Designing a minibinder against a Devosia DUF1330 protein

How can a small helical protein grip a surface where acidic side chains sit among greasy ones? Nonpolar groups gain from being covered, while charges resist losing their water unless they are offered a partner. That is the problem at this largely helical site on a DUF1330 domain-containing protein from an unclassified Devosia.

Target sequence: MAKGYWVVHLEVTDADTYGMYREFVLPFLAASGGRFVISGGEQSVVEGSVRPRMVVVEFPSLADARRVYHSAEYQHGMQERLASSSADFAIVEGLED

Starting binder, 85 residues: DEEEDEEDEESEEEKVRRRKKYLRDVLKFYEKLLGAVDDEDIARTARRLIERIKEFLESPDSELFEELMREQRRFRRSLGRAAEQ

Computed backbone of the complex, before any changes:
């Protein structure tokens, strides 16, 4: 069964406000079926350019990844992320295992 | 030493500017929410928070900011519970 993923490259511009977002989003994603696969790990940019921080969260399905992103609770909580970072954020279907 | 103080300190003016920027974005979110919601309890809470945010933008106050953050957290949870219904 294919998983669903949040795939995010971002640059933090306000560490305090981004910290508030993380205080919210960590327990929220755990309760919502999300699992961090990448969270700010060291990144070697070998071609092109990307923002410095990568975050990848795995969900049981693409539908779950979409549902959680569009939920009222996440849409409210993400305001702290939007205020504290610039990001490219994609919801992506994974391969079948 | 002064270099250590410079590394660790955000001026009061910078802090207020940062808080205003954040709350302006939250204000926009709540205004959009009001246009989309049918639930009167949700709408009432959003309108109250909008008014309180505008008070902060006009006259910043740290105690008001902390109260707003607590109210927003409670409201955010209620939005999650409403979606479960």

All structures here, and all judgments of whether binding strengthens, weakens or holds, come from computation rather than measurement. Mutations always refer to the binder, and each candidate is built on and compared with the best design so far.

The first candidate, E10K/F29Q, reverses a loop charge and makes an aromatic position in helix 1 polar. The starting design has no reliable placement on the target, so neither old residue has assignable contacts. The candidate ranks worse and is also unplaced.

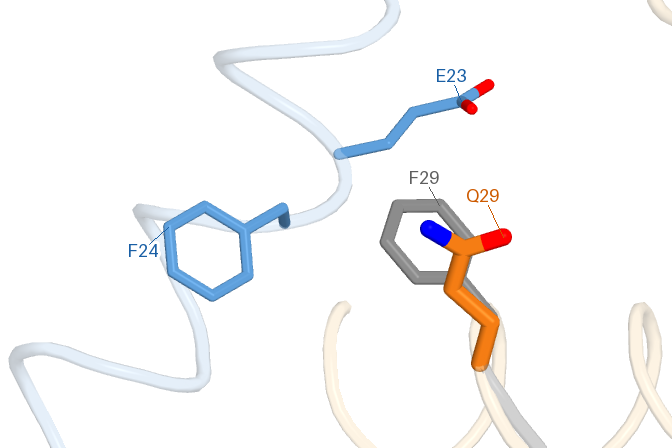
F29Q near target Glu23 and Phe24, with the old binder overlaid on the new pose; close-ups show old side chains gray, new ones orange and target residues blue. In every panel, a dashed line is a polar contact in that particular model; only those that persist from model to model count as bonds in the text.

D25S/R76H removes an acid from helix 1 and an arginine from helix 3. Predicted binding is weaker, and there is no dependable pose to explain why.

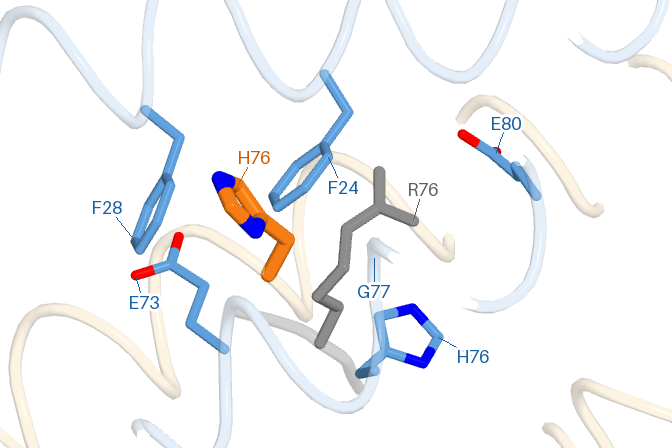
R76H with target Phe24, Phe28, Glu73, His76 and Glu80.

F29T/R76H pairs that histidine with a small, branched replacement for binder Phe29. This ranks worse, with its placement still uncertain.

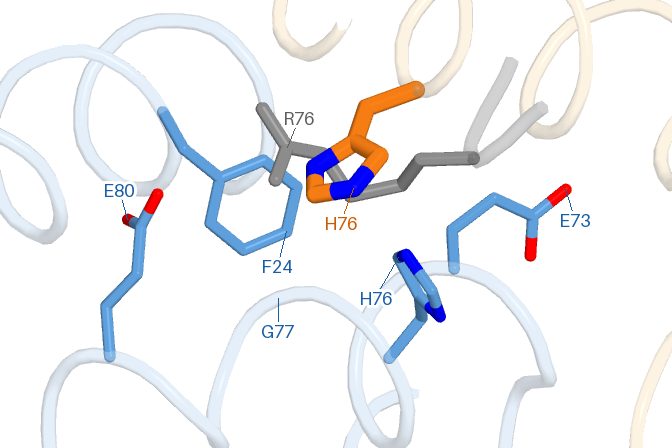
R76H with target Phe24, Glu73, His76, Gly77 and Glu80.

Y22W/R76S enlarges a ring in helix 1 and shortens binder Arg76. The result is weaker predicted binding and no settled interface.

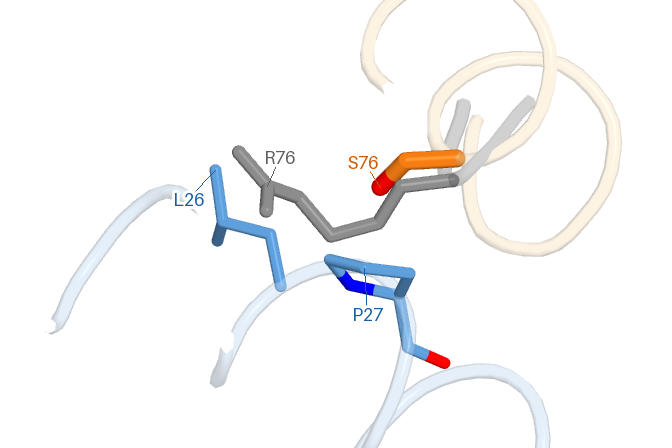
R76S near target Leu26 and Pro27, with the old binder overlaid on the new pose.

D25E/F29Y/R76T lengthens the acid, adds a hydroxyl to the phenylalanine and replaces the arginine with threonine. It ranks worse, again without trustworthy contacts.

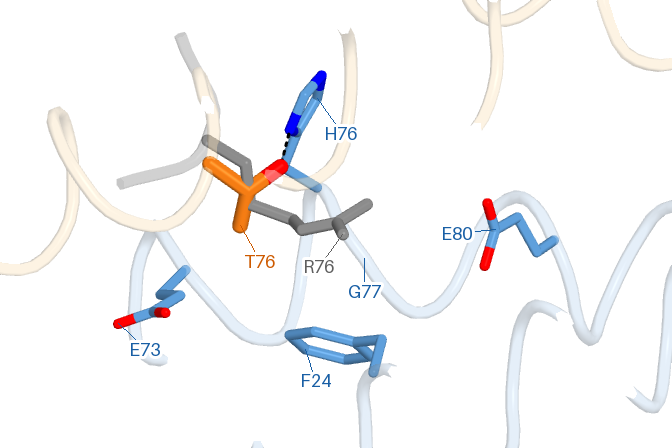
R76T with target Phe24, Glu73, His76, Gly77 and Glu80.

F29Y/Y30L alters neighboring rings in helix 1. Predicted binding weakens and the pose stays unresolved, so the starting design remains the best so far.

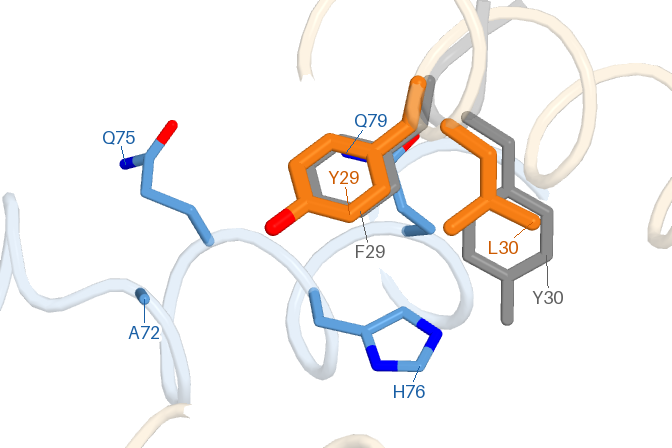
F29Y/Y30L with target Ala72, Gln75, His76 and Gln79.

D25L replaces the helix 1 aspartate with a nonpolar side chain of similar size. It ranks far better and is carried forward. The binder now has a credible pose, with its Leu25 against target Leu82 and Ala83. Leucine probably covers this greasy patch without the cost of stripping water from a carboxylate, something the serine and glutamate tried earlier would do poorly.

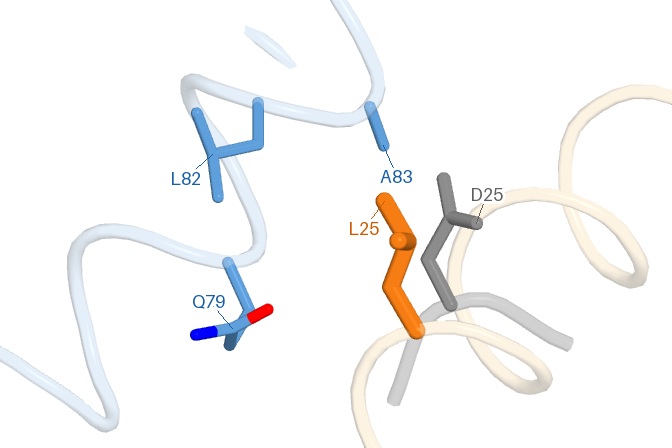
D25L with target Gln79, Leu82 and Ala83.

G80L adds a side chain in helix 3, where the glycine only grazes target Glu73. Predicted binding is far weaker, and the pose becomes unreliable. There may be too little room here, or leucine may be a poor neighbor for the acid.

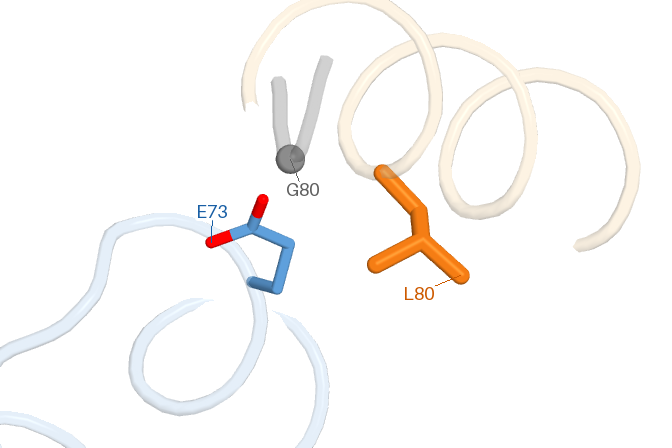
G80L beside target Glu73.

Next comes E6K/R18Y/R76K. Binder Glu6, in a loop, has no lasting target contact, while Arg18 in helix 1 forms salt bridges with target Asp14 and Asp16. Binder Arg76 lies against target Phe24, Glu73 and His76 and pairs with target Glu80. The candidate ranks far worse and has no clear placement. Disturbing both arginines is a plausible cause, though their effects cannot be separated.

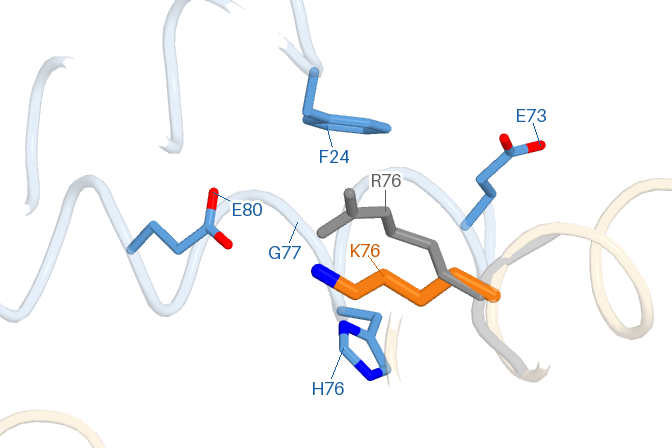
R76K overlaid on the earlier pose, with target Phe24, Glu73, His76 and Glu80.

Q72S shortens a helix 3 glutamine that brushes target His76. It ranks worse. Serine keeps that faint contact, and binder Leu79 gains packing on target Ala72, so the contacts do not explain the loss.

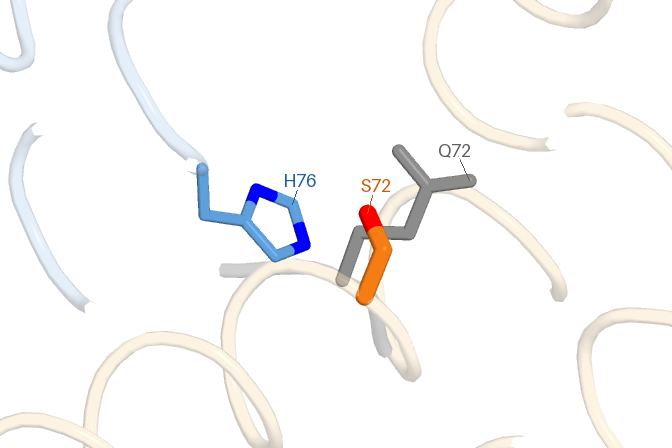
Q72S beside target His76.

R18K/V37T changes the arginine paired with target Asp14 and Asp16, plus a loop valine with no steady partner. Predicted binding is stronger, and both mutations are kept. Binder Lys18 rests on target Asp14 without either salt bridge, and Thr37 makes no steady contact. Elsewhere, binder Val26 meets target Gln79, and binder Gln72 packs against and hydrogen-bonds to target His76. The helices may be seating better, and those salt bridges appear dispensable.

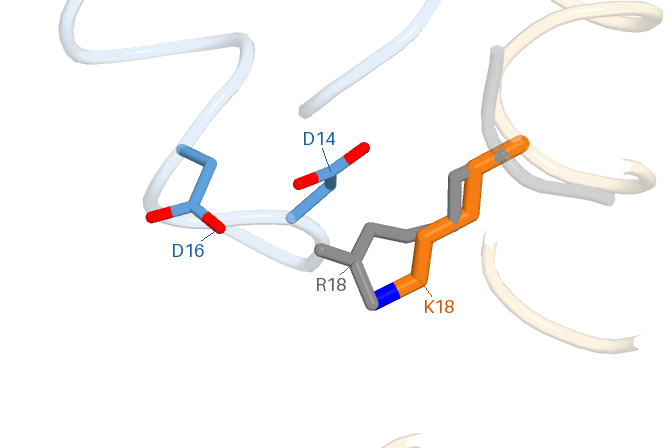
R18K with target Asp14 and Asp16.

R73M/L79D/G80N reworks helix 3. Binder Arg73 lightly touches target Met20 and Glu80, binder Leu79 covers target Ala72 and His76, and binder Gly80 skims target Glu73. Predicted binding becomes far weaker, with no reliable pose. Putting an acid into a nonpolar contact is one suspect, alongside the lost positive charge and the added bulk.

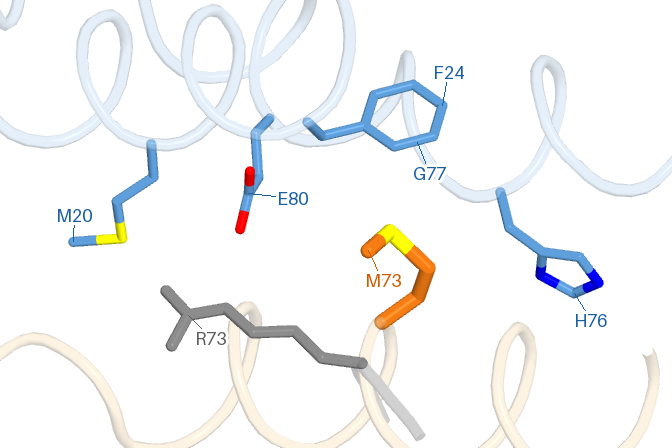
R73M with target Met20, Phe24, His76 and Glu80.

R73Y/R77N/G80N changes two of those positions plus binder Arg77, which just reaches target Glu73. It ranks far worse and cannot be placed with confidence. Removing positive charges opposite an acidic surface may hurt, as may replacing the glycine again.

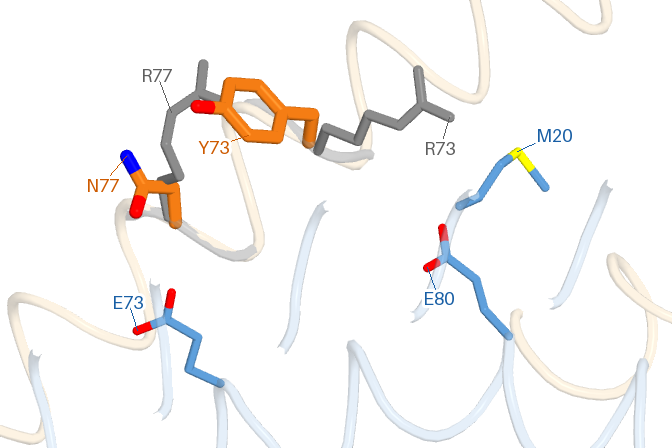
R73Y/R77N overlaid on the earlier pose, with target Met20, Glu73 and Glu80.

Y22D/R76T replaces the tyrosine lying on target Gln79, Glu80 and Ala83, and the arginine that pairs with that same glutamate. Far weaker predicted binding follows, and the pose is lost. Both substitutions shrink the packing surface, and the new aspartate could repel target Glu80.

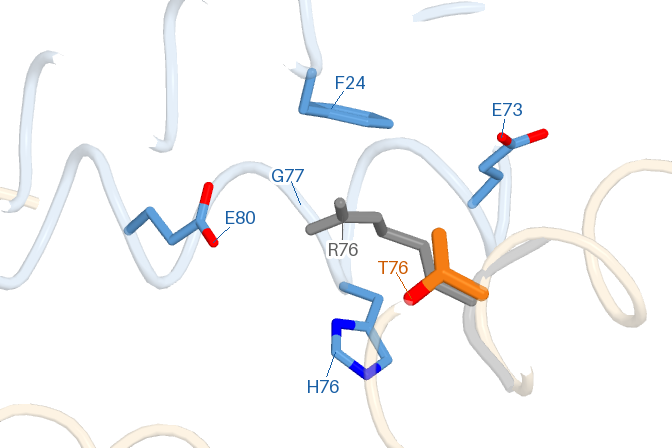
R76T overlaid on the earlier pose, with target Phe24, Glu73, His76 and Glu80.

E13A/V26L changes two helix 1 residues, a glutamate with no steady contact and the valine on target Gln79. It ranks better and becomes the best design so far. Binder Leu26 keeps that contact, while Ala13 gains none. Binder Tyr22 adds packing on target Met20 and a hydrogen bond to target Glu80, though binder Gln72 loses its bond to target His76. Leucine may fill the space better, and both new residues favor helices, so the credit cannot be divided.

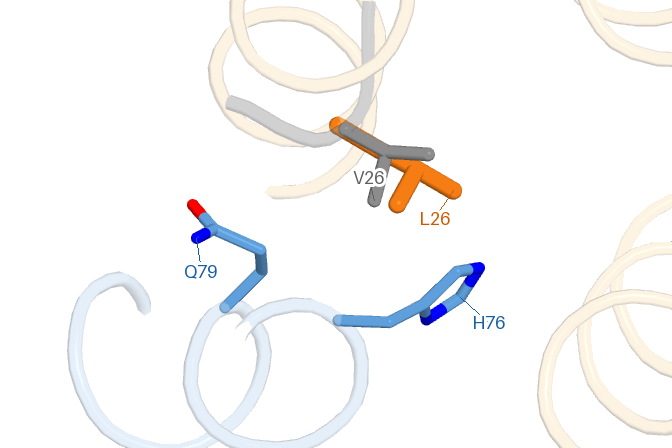
V26L with target His76 and Gln79.

F29Y, now on its own, adds a hydroxyl to the ring lying across target Gln75, His76 and Gln79. Predicted binding is weaker. Tyrosine touches the same residues, so the contacts offer no explanation, but the hydroxyl may give up water without finding a partner.

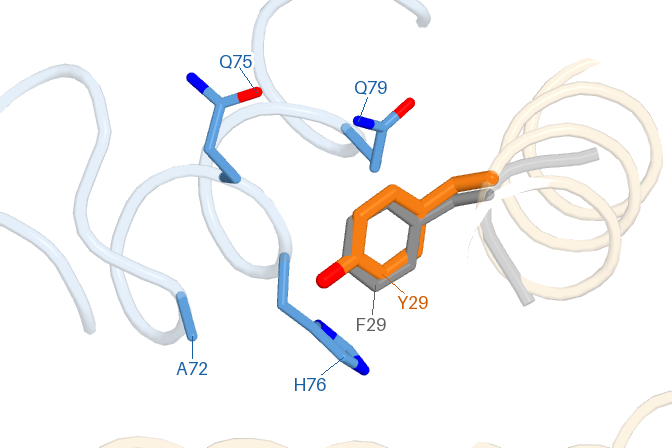
F29Y with target Ala72, Gln75, His76 and Gln79.

V16I/M69V/F75L swaps nonpolar residues. Binder Val16 in helix 1 has no steady contact; in helix 3, Met69 packs on target Met20 and Phe75 grazes target His76. This ranks better, and all three mutations are retained. Binder Val69 still meets target Met20, while Ile16 and Leu75 have no steady target partners. Binder Arg73 gains a salt bridge with target Glu23, and binder Leu79 picks up target Ala72. Binder Tyr22 loses its packing on target Gln79 and its hydrogen bond to target Glu80. The gain may come indirectly, from how the helices fit together.

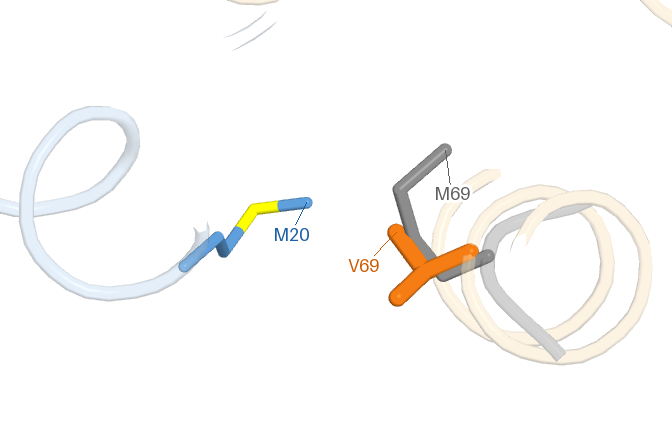
M69V beside target Met20.

Y22F/F29V removes the hydroxyl from the ring touching target Thr17, Met20, Glu80 and Ala83, and shrinks the ring spanning target Gln75, His76 and Gln79. It ranks far worse. The binder adopts a different pose, with its Phe22 on target Met20, Phe24 and Glu80 and its Val29 on target Phe24, Pro27 and Phe28. One or both original residues probably help fix the helix's position.

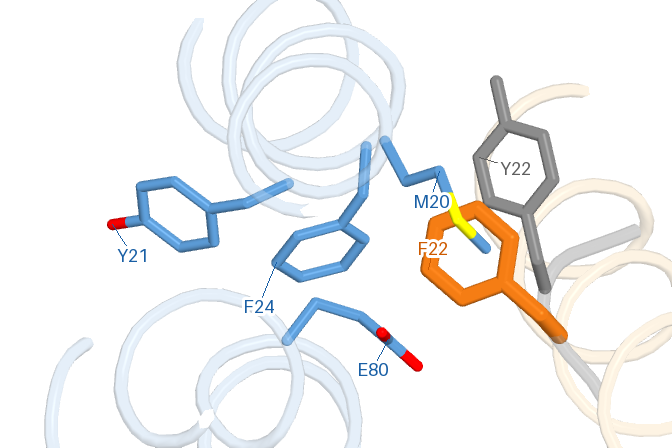
Y22F with target Met20, Tyr21, Phe24 and Glu80, with the old binder overlaid on the new pose.

K18R/Y30S/L79G restores arginine where lysine touches target Asp14. It also trims binder Tyr30, which packs against and hydrogen-bonds to target His76, and binder Leu79, which covers target Ala72 and His76. Predicted binding is far weaker, and no dependable pose remains. Arginine was compatible with a pose earlier, so uncovering the histidine is the likelier cause.

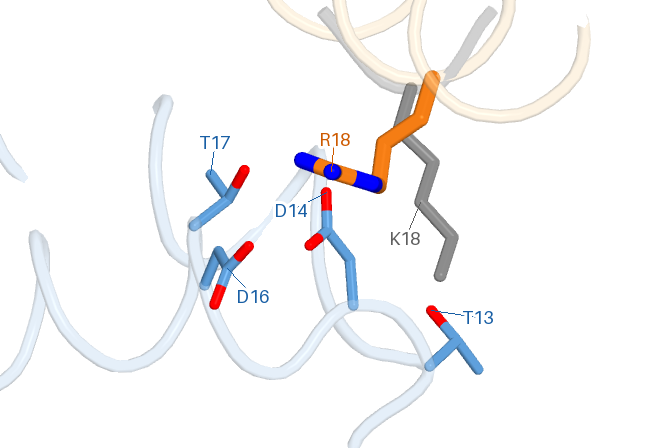
K18R overlaid on the earlier pose, with target Thr13, Asp14, Asp16 and Thr17.

The best design overall carries E13A/V16I/R18K/D25L/V26L/V37T/M69V/F75L. It ranks far better than the start and has a confidently predicted interface.

Final sequence: DEEEDEEDEESEAEKIRKRKKYLRLLLKFYEKLLGATDDEDIARTARRLIERIKEFLESPDSELFEELVREQRRLRRSLGRAAEQ

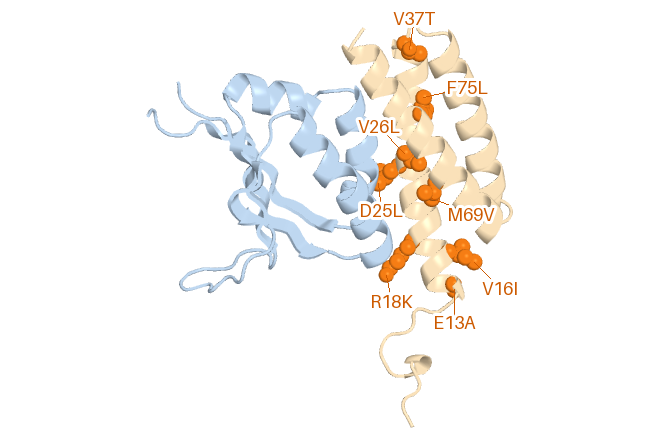
The final complex, with the target pale blue, the binder pale orange and side chains that differ from the start as orange spheres.

For this target, the predictions favor a nonpolar and aromatic face on helix 1. The clearest preference is binder Leu25 against target Leu82 and Ala83. Nearby, binder Leu26 covers target Gln79, binder Phe29 spans target Gln75, His76 and Gln79, and binder Tyr22 reaches from target Met20 to Glu80 and Ala83. Binder Tyr30, Gln72 and Leu79 surround target His76, combining packing with hydrogen-bonding groups, and binder Val69 rests on target Met20.

The predictions also favor long, positive side chains facing the acids: binder Arg73 for target Glu23, and binder Arg76 for target Glu80, with additional packing on target Phe24 and His76. Lysine suffices at binder position 18. Support for many of these choices comes from contacts and combined mutations, so it is less direct than for single changes.

Taken singly, the changes the predictions disfavor are aspartate at binder position 25, tyrosine at 29, serine at 72 and leucine in place of the glycine at 80. More tentatively, they argue against acids at binder positions 22 and 79, against replacing the helix 3 arginines, and against trimming the side chains around the target's histidine.